Scientist: The target is the photosystem II reaction center protein Psb28 from brown algae: MKAIIQFIKGVEETTIPTINITRSTDGTTGTATFIFEDASLFYTGINPESEISGMFLIDKEGVLSTKDLNAKFIEGKPKTLQALYIMKNAEAWDRFMRFMERYSDENNLTFIRA

The starting design is a 79-residue minibinder: ESFIQRLLKKYFKNDPKKRKEGENALKALKEKGIEFFMFVNKKDLAILEDPDKFPEGKKIAEKYLKSMVKLAKIALALQ

Predicted complex (target, then binder):
Amino acid sequence: MKAIIQFIKGVEETTIPTINITRSTDGTTGTATFIFEDASLFYTGINPESEISGMFLIDKEGVLSTKDLNAKFIEGKPKTLQALYIMKNAEAWDRFMRFMERYSDENNLTFIRA
Amino acid sequence: ESFIQRLLKKYFKNDPKKRKEGENALKALKEKGIEFFMFVNKKDLAILEDPDKFPEGKKIAEKYLKSMVKLAKIALALQ
């Protein structure tokens, strides 16, 4: 099973987000932001305010999720969707990074210390 | 020298507002003991290596700088 992102169950998000990650120096916590400009979700005719329950990161190991979503609207239309994913311990970091390795391999992304 | 520091030197030397914004974000993260990483499109990296050859490089650099500053603000607020 390939690594995919969904905002609505069964509907793959095909826009590749800008992904930024922080990690505490002791390695016990982390934060990731996913920024989707013109998400493919916005062109499905689905009302994101009424139909989005979260962001779902799906791979062969299962599903990671967050409800920390913010949409920016311009003239009443959604333009940007931001998701915040928090890693509370080293095990959560490791699991998230395994998803990101699979997702990045499939989407031509490289992990860089910035 | 980090990825963002290289972008600031290559693409923002004549934009002191954005350069200072990026430098302040990096400094704040370092002072709080927070490491910063990105997942970057490999095609974007190739374009960003040669600013004179690829005119679209500035917009790509602006995308990464903007997203870094946004996460830095969120991460610092969560401290």

How do they meet?

Colleague: The structures and binding changes are all computed, with no measurement to confirm them. A binder strand pairs its backbone with two target strands, around Ile21 and Ile112. Binder Phe39 reaches a hydrophobic patch including target Met97, Met100 and Phe111, while the binder's last helix lies across target Asn20, Thr22 and Leu84.

Scientist: We begin with F36V+N41P. Binder Phe36 touches target Asn20, Thr22 and Ala114, and Asn41 grazes target Asn108 and Leu109. Is the binder better or worse?

Colleague: Better, by prediction, so this becomes the working design. Val36 keeps only the contacts with target Ala114, and Pro41 rests against target Leu109. Valine suits strands and proline may stiffen this strand's end, but their effects aren't separated.

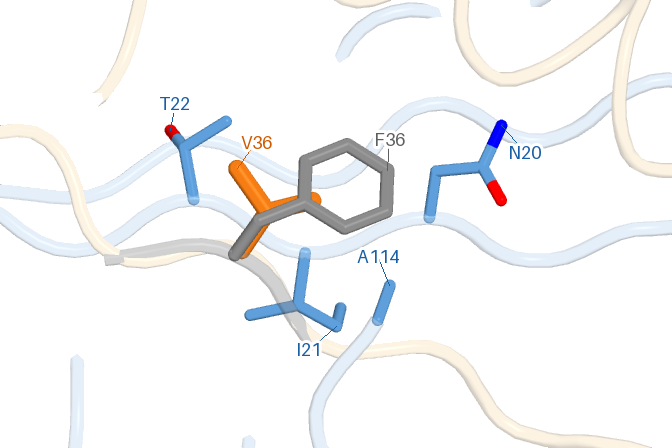
F36V beside target Asn20, Thr22 and Ala114, with the old side chain gray, the new one orange and target residues blue. In every panel, a dashed line is a polar contact in that particular model; some don't hold up in repeat predictions, and the text doesn't count them.

Scientist: Binder Val40 pairs with target Thr110 and touches Ile112. Your call on V40N: keep, cut or indifferent?

Colleague: Cut; predicted binding worsens. Asn40 retains both contacts, though binder Leu78 leaves target Leu84. The local contacts don't explain it; asparagine's low preference for strands might.

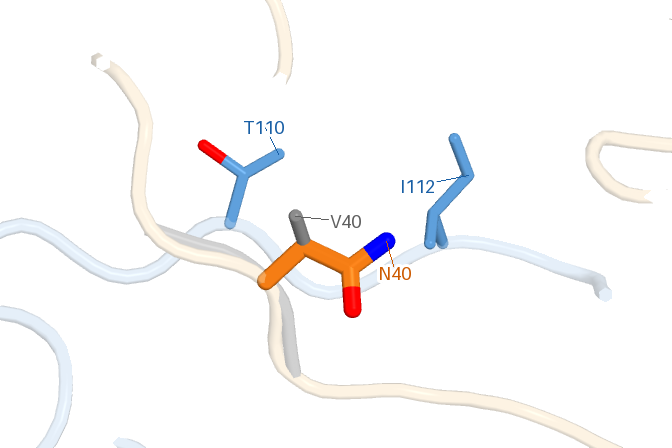
V40N with target Thr110 and Ile112.

Scientist: Next is F3M+M68T+L71A. On the target, Phe3 meets Ile112 and Arg113, Met68 meets Ala114, and Leu71 meets Asn20 and Thr22. True or false: this binds less well than the working design?

Colleague: False; it is predicted to bind better, and all three substitutions carry forward. Met3 loses the backbone bond to target Arg113, Thr68 hydrogen-bonds to target Asn20, and Ala71 touches target Asn20 and Thr33. Smaller helix residues may fit this polar surface better.

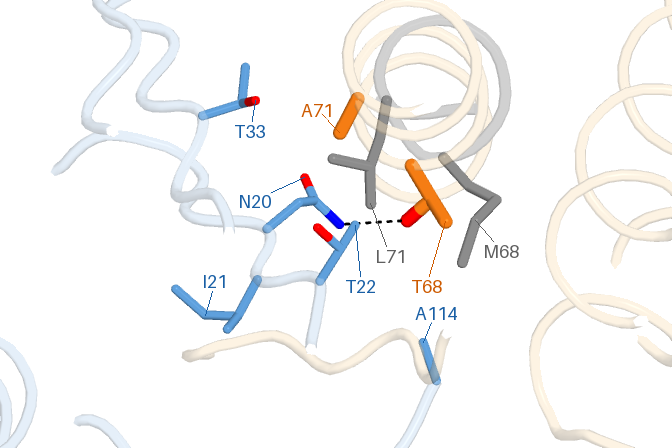
L71A and M68T with target Asn20, Thr22, Thr33 and Ala114.

Scientist: Binder Met38 lies against target Ile112 and Ala114. Does M38F make a better or worse binder?

Colleague: A worse one, as modelled. The ring touches target Thr18, Asn20 and Ala114 but stops packing against Ile112, and the binder's helix loses contacts with target Thr18 and Thr33. A rigid ring may crowd that helix.

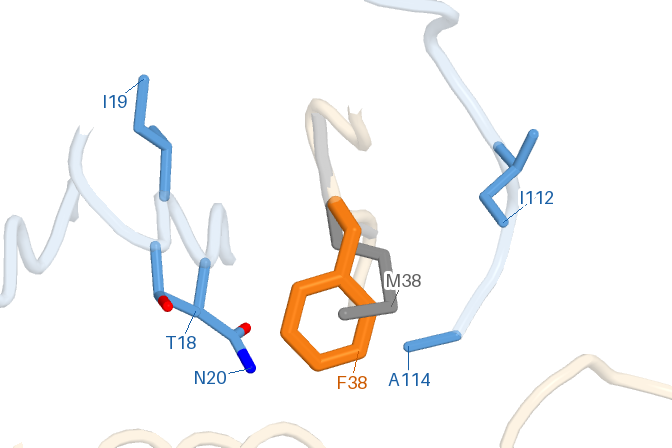
M38F with target Thr18, Asn20, Ile112 and Ala114.

Scientist: Keep or cut F37V+K70L+A71N? Binder Phe37 covers target Ile21 and Phe111 through Arg113, Lys70 hydrogen-bonds to target Gln82, and Ala71 touches target Asn20 and Thr33.

Colleague: Cut; predicted binding falls sharply. Val37 stays paired but packs only against target Phe111. Leu70 loses the hydrogen bond, while Asn71 adds bonds to target Asn20 and Thr33. Lost aromatic coverage is a plausible cause, though it isn't isolated.

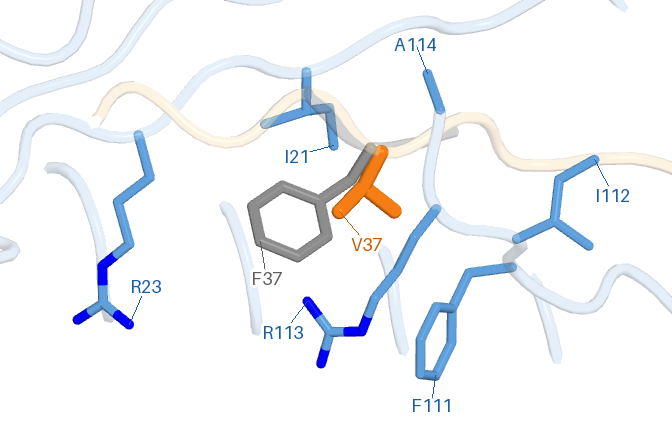
F37V with target Ile21, Phe111, Ile112 and Arg113.

Scientist: M3F+M38F replaces two methionines that touch target Ile112. True or false: binding weakens?

Colleague: True, in the prediction. Phe3 adds contacts with target Ala114, but Phe38 again gives up packing against target Ile112, and binder Thr68 loses its bond to target Asn20. That fits crowding at position 38.

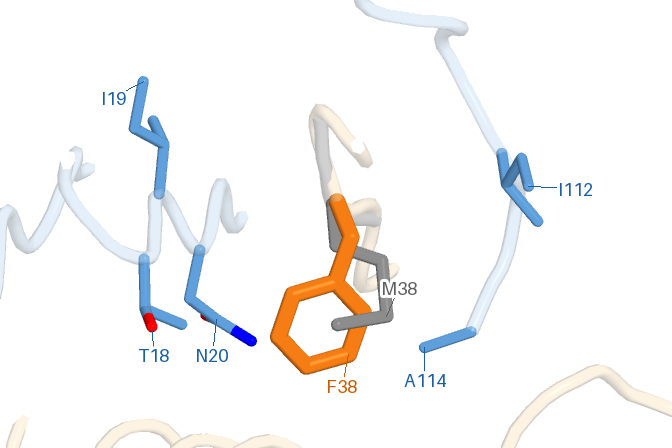
M38F with target Asn20, Ile112 and Ala114.

Scientist: In M3W+M38T+V40Q, all three outgoing residues touch target Ile112. Better or worse?

Colleague: Neither; computed binding is comparable, so the working design stands. Trp3 and Gln40 still reach target Ile112, and Thr38 trades its packing for a hydrogen bond to the backbone of target Ile19. Small, strand-friendly threonine may fit where phenylalanine doesn't.

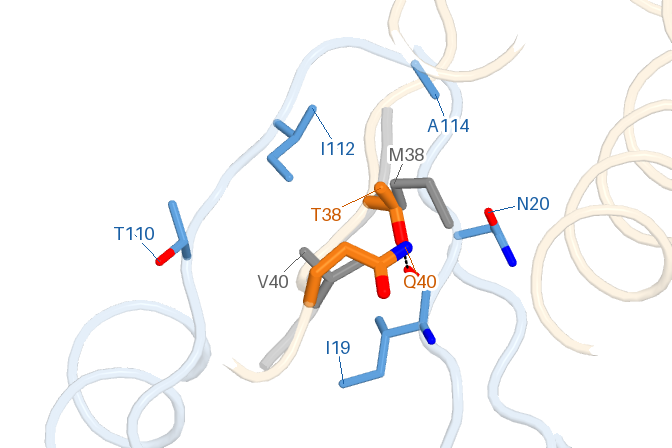
M38T and V40Q with target Ile19, Thr110 and Ile112.

Scientist: Your call on I34Q+F39I+A71N? Binder Ile34 touches target Thr22, Phe39 occupies the hydrophobic patch, and Ala71 meets target Asn20 and Thr33.

Colleague: Indifferent; predicted binding is flat. Gln34 keeps its contact, Ile39 covers the patch except target Met97, and Asn71 hydrogen-bonds to target Thr22 and Thr33. Asn71 seems tolerable here, pointing toward F37V or K70L for the earlier sharp drop.

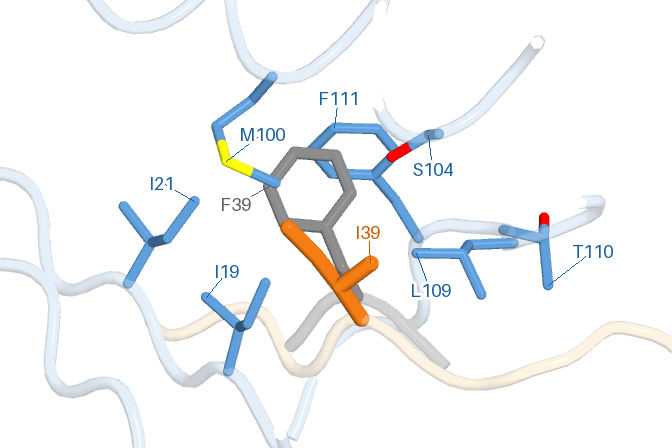
F39I with target Ile19, Ile21, Met100 and Phe111.

Scientist: Now V40A+L48S+T68I. Binder Val40 touches target Ile112, Leu48 has no lasting target contact, and Thr68 bonds to target Asn20. True or false: it binds less well?

Colleague: False; it is expected to bind about as well. Ala40 loses that packing but keeps its backbone pairing, Ser48 stays off the interface, and Ile68 leans on target Asn20 without bonding. At position 40, backbone geometry may matter more than packing.

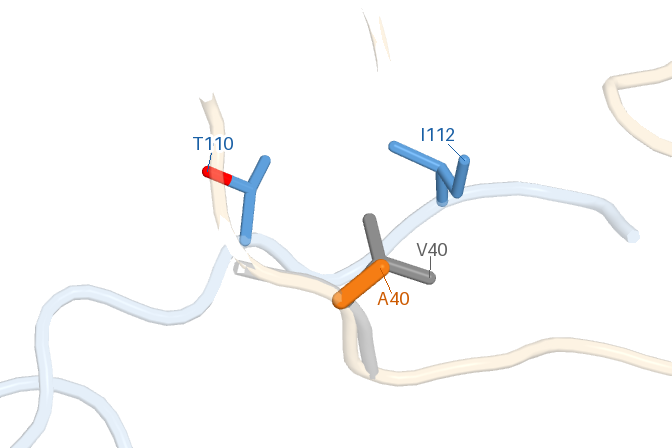
V40A with target Thr110 and Ile112.

Scientist: Binder Phe37 spans both target strands, and Pro41 touches target Leu109. Is F37W+P41I better or worse?

Colleague: Neither, by prediction. Trp37 stops packing against target Ile21 but still covers Phe111 through Arg113, and Ile41 keeps target Leu109. Another aromatic ring apparently does much the same job.

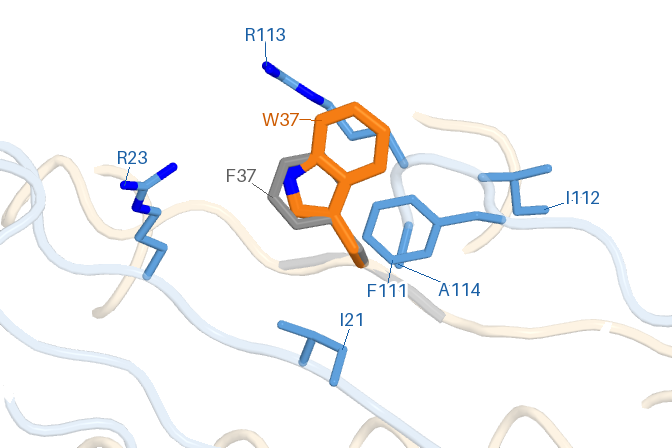
F37W with target Ile21, Phe111, Ile112 and Arg113.

Scientist: Keep, cut or indifferent on I4L+T68I? Binder Ile4 packs and pairs with target Ala114, and Thr68 bonds to target Asn20.

Colleague: Indifferent; modelled binding holds level. Leu4 retains only the backbone bond, and Ile68 touches target Ala114 instead of Asn20. Again, Thr68's hydrogen bond looks replaceable.

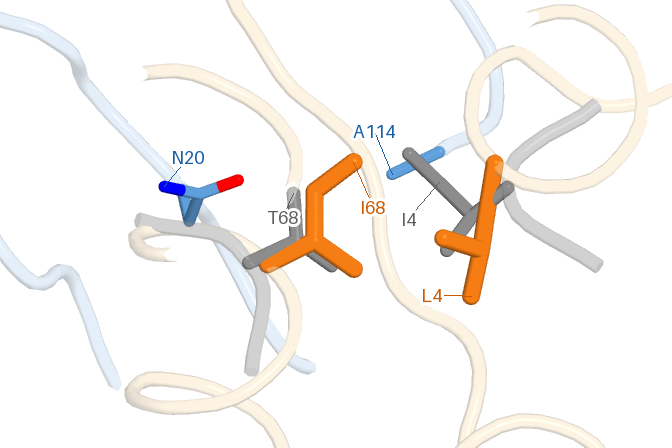
T68I and I4L with target Asn20 and Ala114.

Scientist: Take M38F+K53S+T68M. Binder Met38 touches target Ile112 and Ala114, loop residue Lys53 has no regular target partner, and Thr68 bonds to target Asn20. True or false: binding suffers?

Colleague: True, as computed. Phe38 keeps its contacts and adds target Asn20, which Met68 only brushes; Ser53 stays clear. Every round with Phe38 has fared worse, here despite retained packing on target Ile112, so bulk near Asn20 seems the likelier problem.

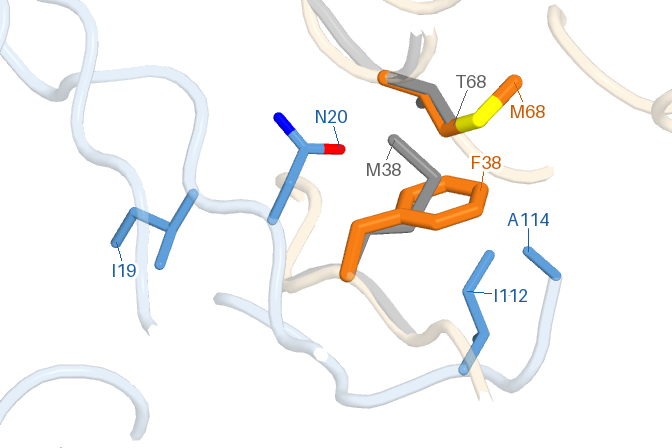
M38F and T68M with target Asn20, Ile112 and Ala114.

Scientist: Binder Lys42, just past the strand, has a backbone bond to target Asn108 and touches Thr110. Does K42T help or hurt?

Colleague: Neither; predicted binding is comparable. Thr42 adds hydrogen bonds to both target residues, but these may merely replace bonds to water.

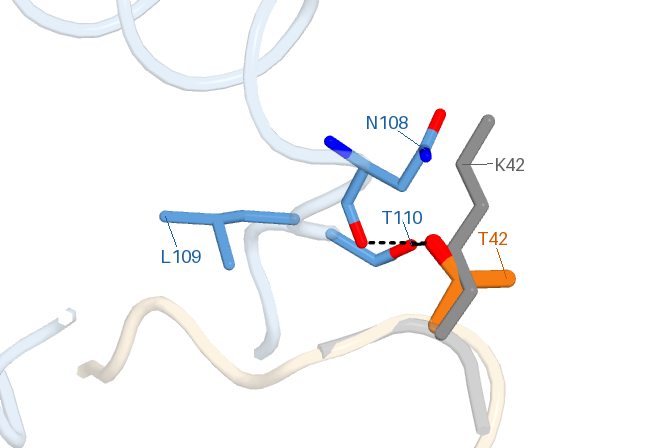
K42T with target Asn108, Leu109 and Thr110.

Scientist: Your call on E35R+S67D+I74R? Binder Glu35 pairs with target Arg23, Ser67 meets target Thr18 and Asn20, and Ile74 touches target Leu84.

Colleague: Indifferent; computed binding is flat. Arg35 brings its positive charge near target Arg113, Asp67 hydrogen-bonds to target Thr18, and Arg74 forms a salt bridge with target Asp68. Repulsion and attraction may cancel.

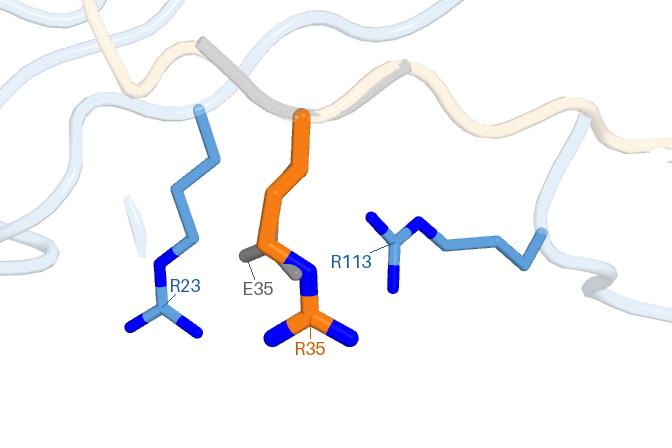
E35R with target Arg23 and Arg113.

Scientist: Binder Met3, in the first helix, touches target Ile112. True or false: M3F alone weakens binding?

Colleague: False; predicted binding improves, and it joins the working design. Phe3 keeps that contact and regains the backbone bond to target Arg113, while binder Ser2 settles against target Arg113 and Ala114. Phenylalanine may seat this end better. That suggests M68T, L71A or both drove the third round's gain, and Phe38 pulled down M3F+M38F.

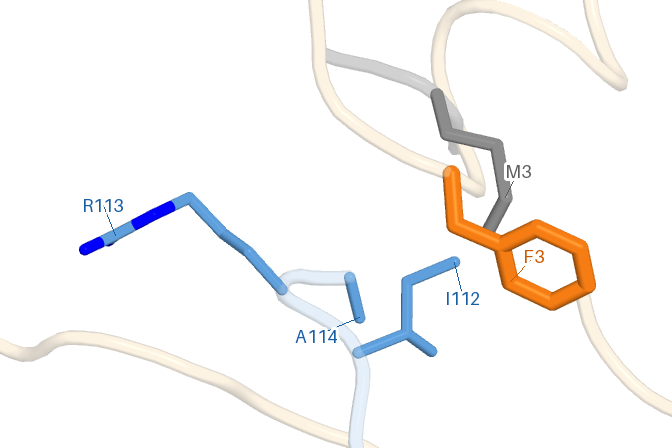
M3F with target Ile112, Arg113 and Ala114.

Scientist: Binder Phe39 sits in the hydrophobic patch, and Lys70 bonds to target Gln82. Is F39Y+K70H better or worse?

Colleague: Neither, in the prediction. Tyr39 reproduces the ring's contacts and His70 keeps the hydrogen bond, so both probably preserve the relevant chemistry.

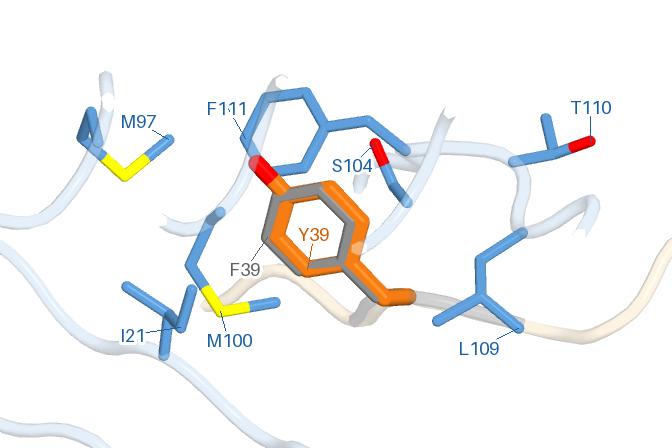
F39Y with target Ile21, Met97, Met100 and Phe111.

Scientist: Binder Ser67 touches target Thr18 and hydrogen-bonds to Asn20, while Leu78 rests on target Ile86. Keep or cut S67M+L78R?

Colleague: Cut; predicted binding is far worse. Met67 keeps both neighbors but loses the hydrogen bond, and Arg78 leaves target Ile86, only skimming Thr31 and Leu84. Losing either the polar or the hydrophobic contact could unsettle the helix; this round can't say which.

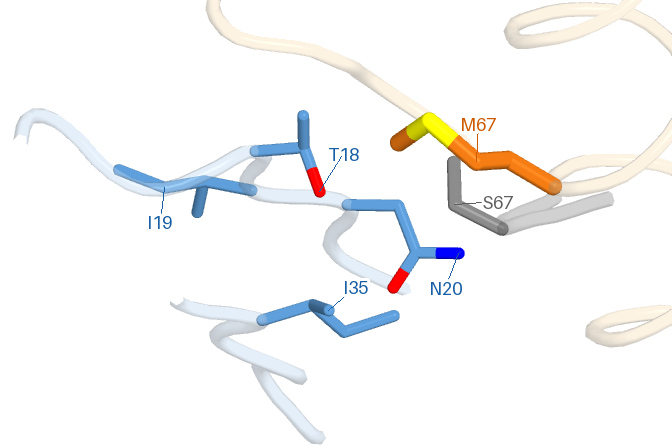
S67M with target Thr18, Asn20 and Ile35.

Scientist: Which design comes out best overall?

Colleague: The one carrying F36V+N41P+M68T+L71A, predicted to bind far better than the start: ESFIQRLLKKYFKNDPKKRKEGENALKALKEKGIEVFMFVPKKDLAILEDPDKFPEGKKIAEKYLKSTVKAAKIALALQ

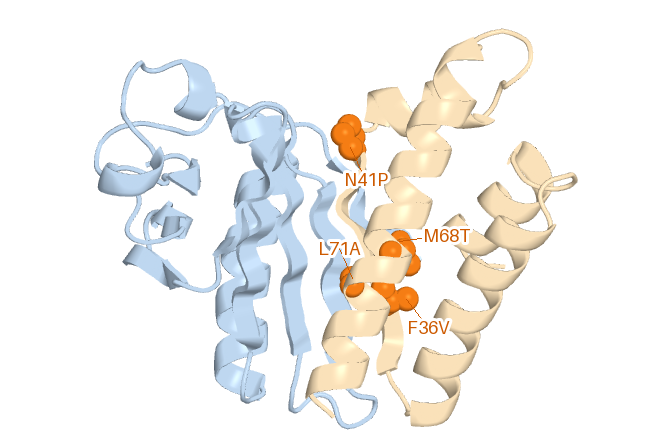
The final complex, with the target pale blue, the binder pale orange and side chains that differ from the start as orange spheres.

Scientist: So what does this target want from a binder?

Colleague: The predictions favor a strand paired with both target strands, with an aromatic ring at binder position 37 and a sizeable hydrophobic or aromatic residue at 39. They favor Val36 and Pro41 as a pair, and phenylalanine over methionine at position 3, against target Ile112.

Along the binder's last helix, they favor Thr68 with Ala71, though both positions tolerate alternatives in combination. A small polar residue at 67 and a hydrophobic one at 78 look preferable, on shared evidence. They argue against phenylalanine at 38, asparagine at 40 and, less certainly, shrinking the side chain at 37. Extra hydrogen bonds alone don't reliably improve predicted binding.